Q: The target is a bacterial addiction module antidote protein of the HigA family: MTQDKRTEVISHPGEILKEEFLDELDVSISQLAGAIDVTRARVNEIVRGKRGITADTALRFGLFFKTSPEFWMNLQRQYDLVLAASKLVDILPTLRHIDEIRVR

The starting binder is a nanobody: QVQLVESGGGLVQAEGSLRLSCLVSGDVLRHYILGWYRQAPGKQREFVARIDSDGGHIYADSVRGRFTISKDNSKKTLYLQMGSLQPEDTAVYYCRLLQPNIYWGQGTQVTVSS

Folding the sequences together gives this model.
């Protein structure tokens, strides 16, 4: 019943890439892929939400878009945590804290 | 919770200069992107410039060489120094933070007269 901010819906990093980078800066999937030396399929899968952003991808995006690579990793991390939290909403409250099993 | 408050807009003659400010308050993360956008009457909001937390920046072609984006971390303030202003630069200018949630300011009006 109580809503947690962590469980709010968050865009896949690929939506951010598409809407806030490619569309905004007028860069095509083909141009990006060519510039960072990866396949168009790899970039397209990220845009479509079928592939996550790895550290390798984050470094390539960081160089091309002049961002920190950590910006991209944080997008992926936040997405992964929000998604996992939503799947674990009924389980997490049943888990024990370390103090519940340590003596003294 | 983040708040963005723009200031520094006003009326200026063509070829003039203006500096916009955006005060950023709240829970700003270590890695973010701050930017300026503008919307003229009857037109879509368009990208002007953006700056990364580590200082990397990109400009729209229409403002490159005339505008300079910068930030002062100690004052938590984003700036846009606008030079060689033309009537086509007339718009409401907005500050935006992306981390990864998107936050917008209320906007500040810039009017460039001929």
């Amino acid at each position: 019943m109580t809503q947690d901010k962590r469980t709010e819906v968050i865009s896949h990093p690929g939506e951010i890439l598409k809407e806030e980078f490619l569309d905004e800066l007028d860069v095509s999937i083909s141009q990006l892929a060519g510039a960072i030396d990866v396949t168009r399929a790899r970039v397209n899968e990220i845009v479509r939400g079928k592939r996550g952003i790895t550290a390798d991808t984050a470094l390539r995006f960081g160089l091309f878009f002049k961002t920190s690579p950590e910006f991209w990793m944080n997008l992926q991390r936040q997405y992964d945590l929000v998604l996992a939290a939503s799947k674990l909403v009924d389980i997490l409250p049943t888990l024990r804290h370390i103090d519940e099993i340590r003596v003294r | 919770q983040v708040q963005l408050v723009e200031s520094g807009g006003g009326l200026v003659q063509a070829e003039g200069s203006l500096r916009l400010s955006c005060l950023v308050s709240g829970d700003v993360l270590r890695h973010y992107i701050l930017g300026w956008y503008r919307q003229a009457p009857g037109k879509q909001r368009e990208f002007v410039a953006r700056i990364d937390s580590d200082g990397g920046h990109i400009y729209a072609d229409s403002v490159r060489g005339r505008f300079t984006i910068s930030k002062d971390n100690s004052k938590k303030t984003l700036y846009l120094q606008m030079g060689s202003l033309q009537p086509e630069d007339t718009a409401v200018y907005y500050c935006r933070l992306l981390q990864p949630n998107i936050y917008w300011g209320q906007g500040t009006q810039v009017t460039v007269s001929s």

Where do they meet?

A: All structures and binding effects here come from computed models of the complex, with nothing measured. Numbering runs sequentially along each chain, without an antibody scheme.

The site is largely helical. The target offers a hydrophobic patch, including F21, L25 and F71, beside acidic E20 and E24 and a loop from K66 to S68. Binder I33 and L98 lie against the two phenylalanines, R50 and R96 pair with the acids, and H31 and D52 hydrogen-bond to the loop. Each variant is compared with its parent, the best design so far.

Q: Does I33→V, in CDR1, make the nanobody bind better?

A: No, it is predicted to bind far worse. I33 rests against target F21, T67 and F71, and with valine the complex has no reliable pose. Valine is also hydrophobic and branched but one carbon shorter, so reach probably matters here.

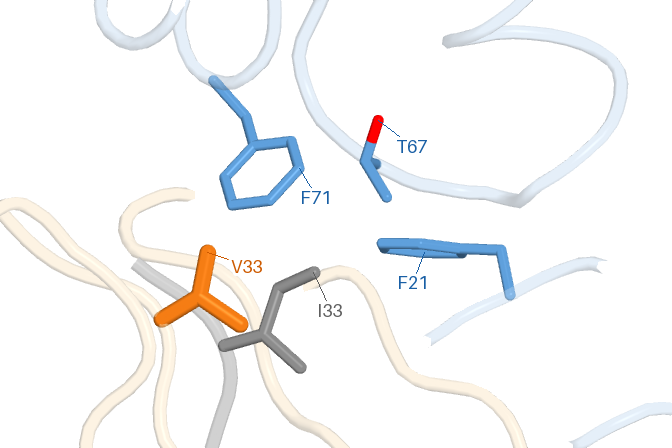
I33→V beside target F21, T67 and F71, with the old side chain gray, the new one orange and target residues blue. The close-ups each come from a single predicted structure, whose polar contacts are dashed; the text goes by what most predictions agree on, which may be fewer bonds.

Q: P100→G, in CDR3: good idea or bad idea for binding?

A: Good idea: predicted affinity rises, and this variant becomes the parent. Proline sits against target I10, L75 and Q78, whereas glycine only grazes I16, L75 and Q78. Lighter contact does not explain a gain, but removing the proline ring may let the loop settle more comfortably.

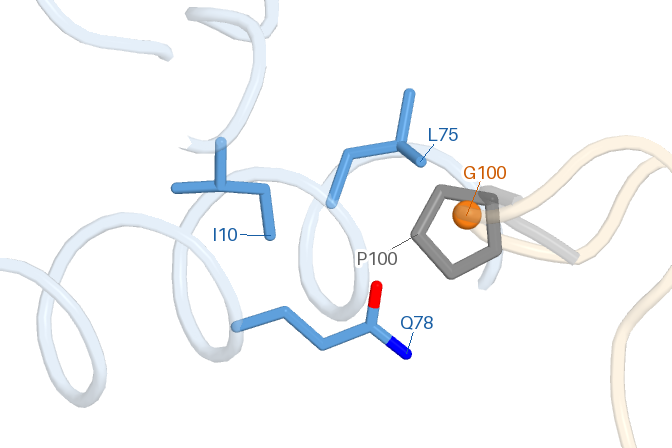
P100→G with target I10, L75 and Q78.

Q: How would binding shift with Y103→D, in CDR3?

A: It would likely weaken sharply. Y103 makes no consistent contact with the target, yet the variant cannot be placed with confidence, so the contacts offer no explanation. The aromatic ring may support the nanobody's own loop in a way that a small, charged side chain cannot.

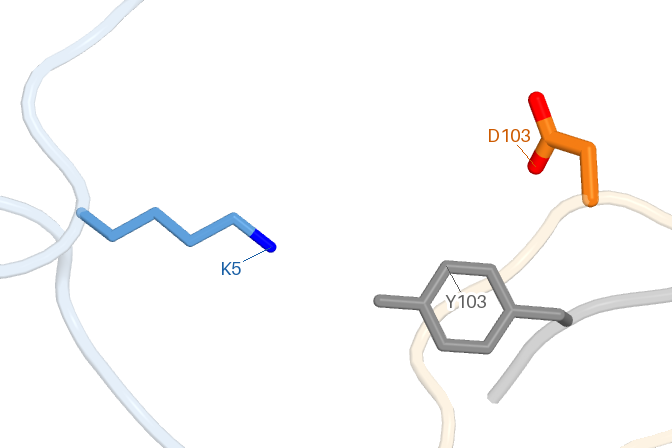
Y103→D overlaid on the parent's pose, with target K5.

Q: Do D52→S in CDR2 and R96→P in CDR3 together improve binding?

A: No, modelled binding is far worse. In the parent, D52 touches target T67 and hydrogen-bonds to the S68 backbone, while R96 forms salt bridges with target E20 and E24. The variant has no dependable pose. Proline removes a positive charge and may distort the base of CDR3, but the two effects cannot be separated.

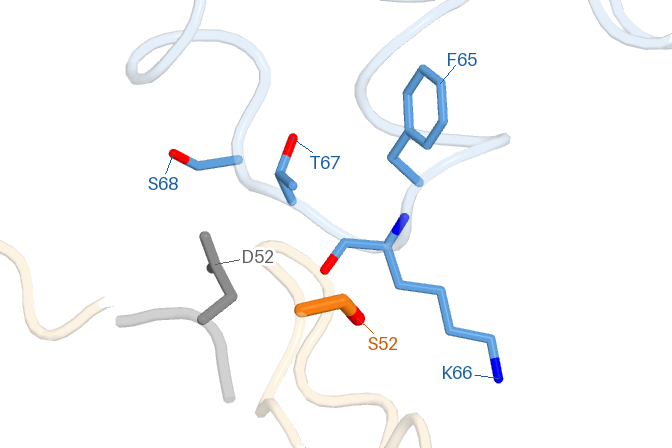
D52→S overlaid on the parent's pose, with target F65, K66, T67 and S68.

Q: Is G100→D, in CDR3, a good or bad idea?

A: Bad idea; predicted binding drops, so glycine stays. Aspartate only brushes target I10 and Q78, in place of glycine's faint contacts. Elsewhere, binder H31 gains contact with target S68, and binder I102 meets target E8 with a backbone hydrogen bond. These gains may be outweighed by an unpartnered negative charge at an already acidic site.

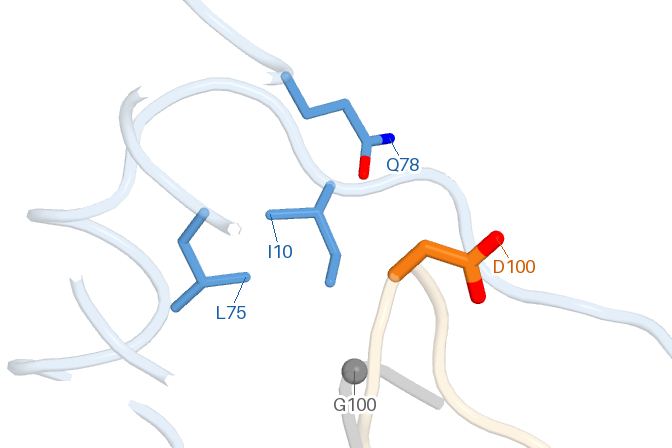
G100→D with target I10, L75 and Q78.

Q: What would H57→E, in CDR2, do to binding?

A: It would probably not shift it. Histidine hardly reaches target K66, while the glutamate residue hydrogen-bonds to it through its own backbone. No salt bridge appears, which suggests that the side chain contributes little. The parent keeps H57.

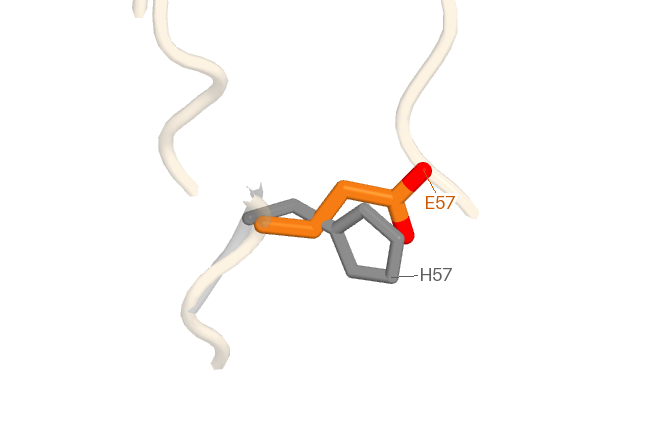
H57→E, with no target residue near enough to draw.

Q: Does I33→T, in CDR1, strengthen binding?

A: No, predicted binding falls steeply. Isoleucine's fit against target F21, T67 and F71 gives way to an uncertain pose. Threonine is both shorter and more polar, but since nonpolar valine also fares badly, lost length is the likelier common cause.

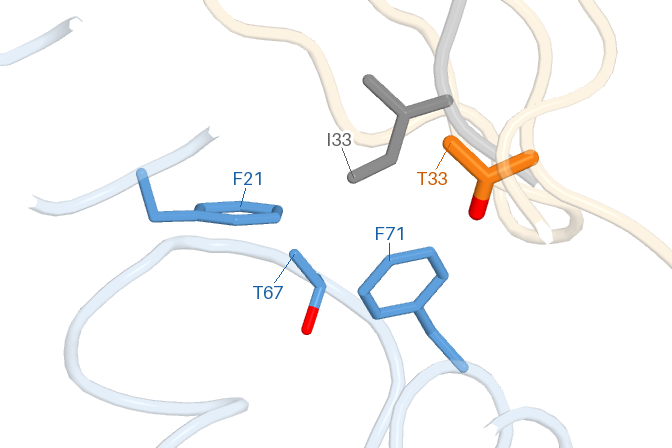
I33→T with target F21, T67 and F71.

Q: L98→F with Y103→F, both in CDR3: good or bad for binding?

A: Bad; expected affinity drops a long way, and no trustworthy pose emerges. L98 nestles against target E20, F21 and F71, where a rigid ring may be too bulky. Y103 has no lasting target contact and loses only its hydroxyl, but its share of the damage is unknown.

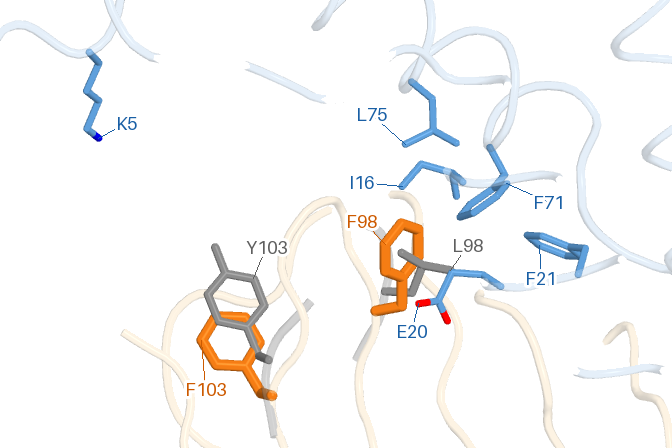
L98→F and Y103→F with target K5, I16, E20, F21, F71 and L75.

Q: How would binding respond to D52→Q, in CDR2?

A: It would likely weaken greatly. Glutamine still touches target T67 and adds K66, but its hydrogen bond goes to the backbone of target F65 instead of S68. Binder H31 and R50 also gain contacts, with target S68 and L25 respectively. A short carboxylate is well suited to accepting a backbone hydrogen bond, and that arrangement seems worth more than the added contacts.

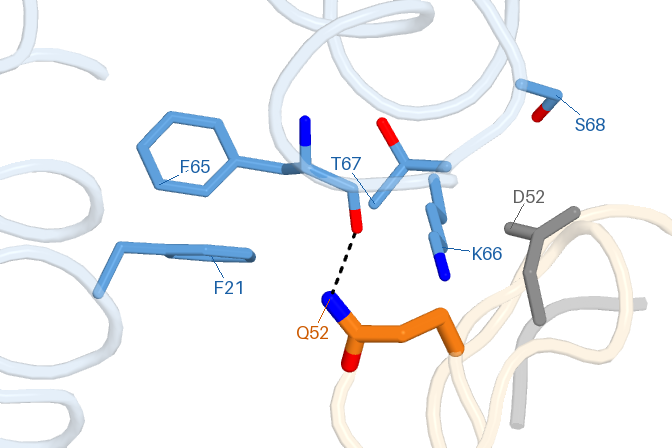
D52→Q with target F21, F65, K66, T67 and S68.

Q: Do R96→K and G100→T, both in CDR3, make it bind better?

A: Yes, predicted binding goes up, and this variant is the new parent. Lysine keeps the salt bridge to target E20 but gives up the one to E24, which binder R50 also engages. Threonine replaces glycine's glancing contacts with packing against target N74 and Q78, and binder H31 gains contact with target S68. Lysine may fit better beside R50, or threonine may fill space usefully, but neither change can be credited alone.

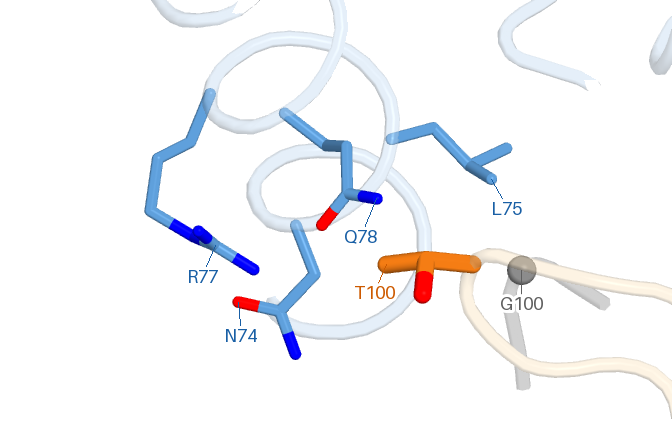
G100→T with target N74, L75, R77 and Q78.

Q: Is D52→S in CDR2 with L98→V in CDR3 a good or bad idea?

A: Bad idea; computed binding drops. Serine hydrogen-bonds to the target K66 backbone, losing aspartate's hold on T67 and S68, although binder D54 now touches S68. Leucine spans target I16, E20, F21 and F71, while the shorter valine reaches only F71. Either loss could account for the decline.

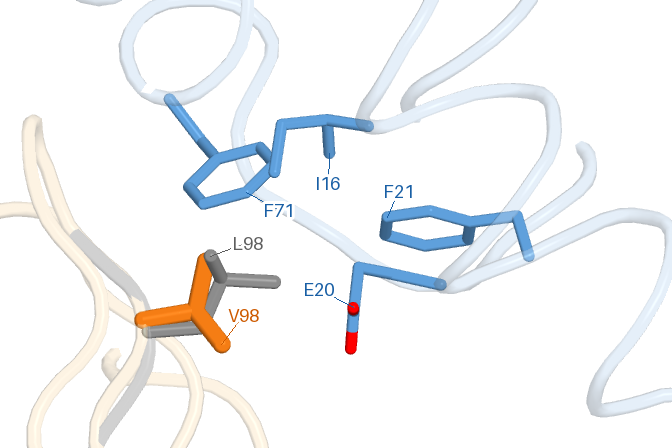
L98→V with target I16, E20, F21 and F71.

Q: How would binding move if CDR3 took on T100→I?

A: It would probably stay put, so T100 remains. Both side chains lie against target N74 and Q78. Threonine's hydroxyl therefore appears dispensable, and extra hydrophobic bulk seems to earn nothing beside these polar residues.

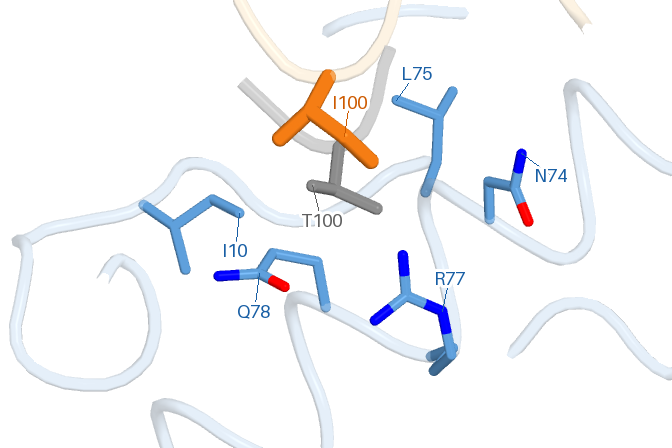
T100→I with target I10, N74, L75, R77 and Q78.

Q: Does R50→E, in CDR2, help binding?

A: No, the prediction is far worse, with no reliable pose. Arginine hydrogen-bonds to the target E20 backbone, leans on F21 and forms a salt bridge with E24. Glutamate cannot donate that hydrogen bond, and the target's acids probably repel it.

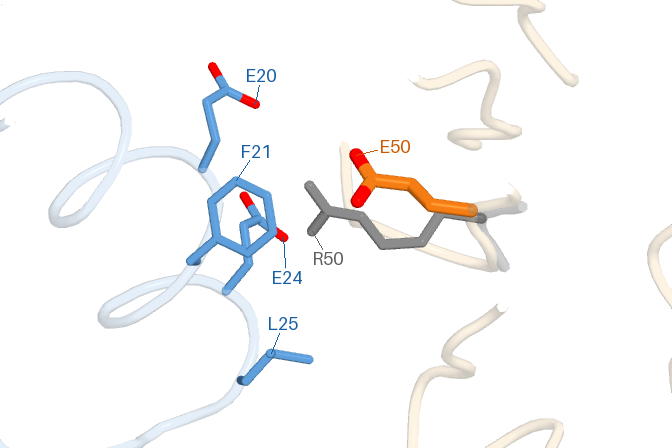
R50→E with target E20, F21, E24 and L25.

Q: H57→T in CDR2 plus T100→G in CDR3: good idea or bad?

A: Neither, really. Predicted binding holds steady and the parent stays. T57 gains a backbone hydrogen bond to target K66, while G100 trades packing on target N74 and Q78 for faint contact with I16, L75 and Q78. Unless these changes offset each other, threonine at 100 adds little over glycine, hinting that K96 matters in the earlier gain.

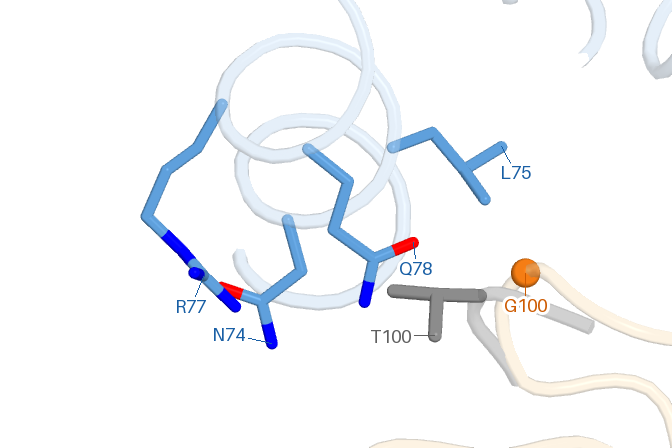
T100→G with target N74, L75, R77 and Q78.

Q: How would binding shift if H57→T came with N101→T, in CDR3?

A: It would probably not shift, and neither change is kept. T57 again makes the backbone hydrogen bond to target K66, while T101 loses asparagine's contact with target E8. Both interactions look minor, though they could be cancelling.

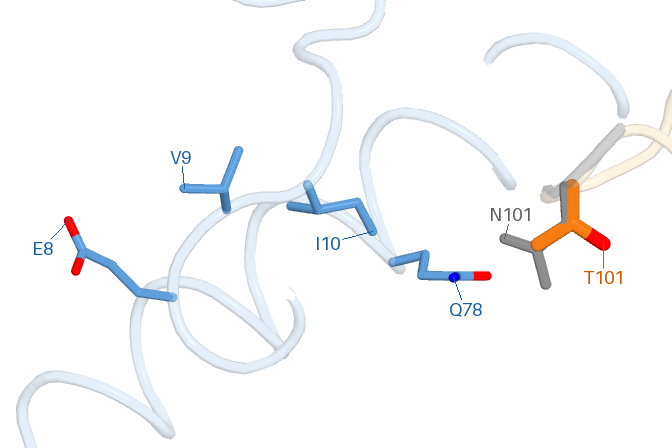
N101→T with target E8, V9, I10 and Q78.

Q: Do D52→Y in CDR2 and I102→R in CDR3 give better binding?

A: No, it is predicted to be much worse. Tyrosine presses against target F21, K66 and T67 but lacks the hydrogen bond to S68. Isoleucine touches target R6 and E20, whereas arginine forms salt bridges with E19 and E20. The pose shifts, and binder H31 loses target F71. The new charge pairs may come at the expense of overall fit, though either change could be responsible.

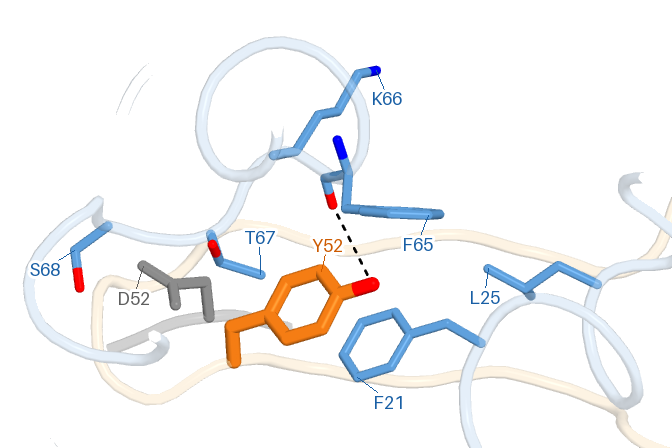
D52→Y with target F21, L25, F65, K66, T67 and S68.

Q: T100→G with N101→G, in CDR3: good or bad for binding?

A: Bad; modelled binding drops. Packing against target N74, Q78 and E8 is lost, leaving G100 to skim target V9, L75 and Q78, and G101 only V9. Binder K96 gains a salt bridge to target E24, without rescuing the variant. Since other variants tolerate G100 or the loss of N101, two adjacent glycines may make the loop too flexible.

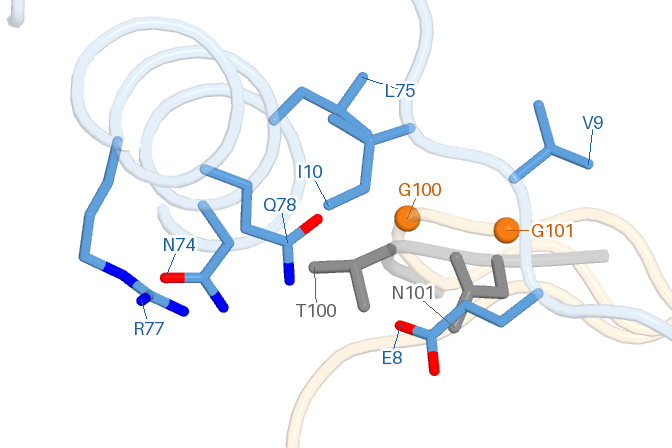
T100→G and N101→G with target E8, V9, I10, N74, L75, R77 and Q78.

Q: Which design comes out best overall?

A: The one carrying R96→K and P100→T, the latter by way of glycine. It is predicted to bind far better than the starting nanobody, with a confidently modelled interface.

Its sequence is: QVQLVESGGGLVQAEGSLRLSCLVSGDVLRHYILGWYRQAPGKQREFVARIDSDGGHIYADSVRGRFTISKDNSKKTLYLQMGSLQPEDTAVYYCKLLQTNIYWGQGTQVTVSS

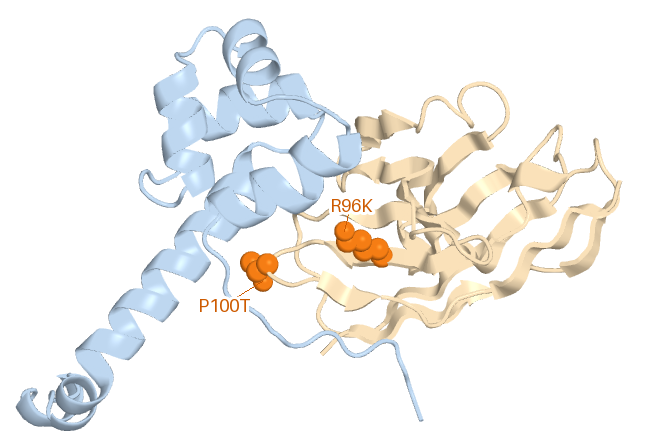
The whole final complex, with the target pale blue, the binder pale orange and side chains that differ from the start as orange spheres.

Q: What does this target want from a binder?

A: The predictions favor closely fitted aliphatic side chains against target F21 and F71. That means isoleucine at binder 33, where shortening is very costly, and probably leucine at 98, whose replacements appear only in paired changes.

They favor positive charge facing target E20 and E24, supplied by binder R50 and K96, and aspartate at binder 52 to meet the target S68 backbone. Binder H31, Y37, F47, I58 and I102 also line the interface, though no variant isolates their contributions.

Binder 57 looks tolerant, and 100 accepts threonine, isoleucine or glycine in preference to proline or aspartate. The predictions argue against acids at binder 50, 100 and 103, and less directly against proline at 96 or glycines at both 100 and 101. Preserving the central fit appears to count for more than adding contacts around it.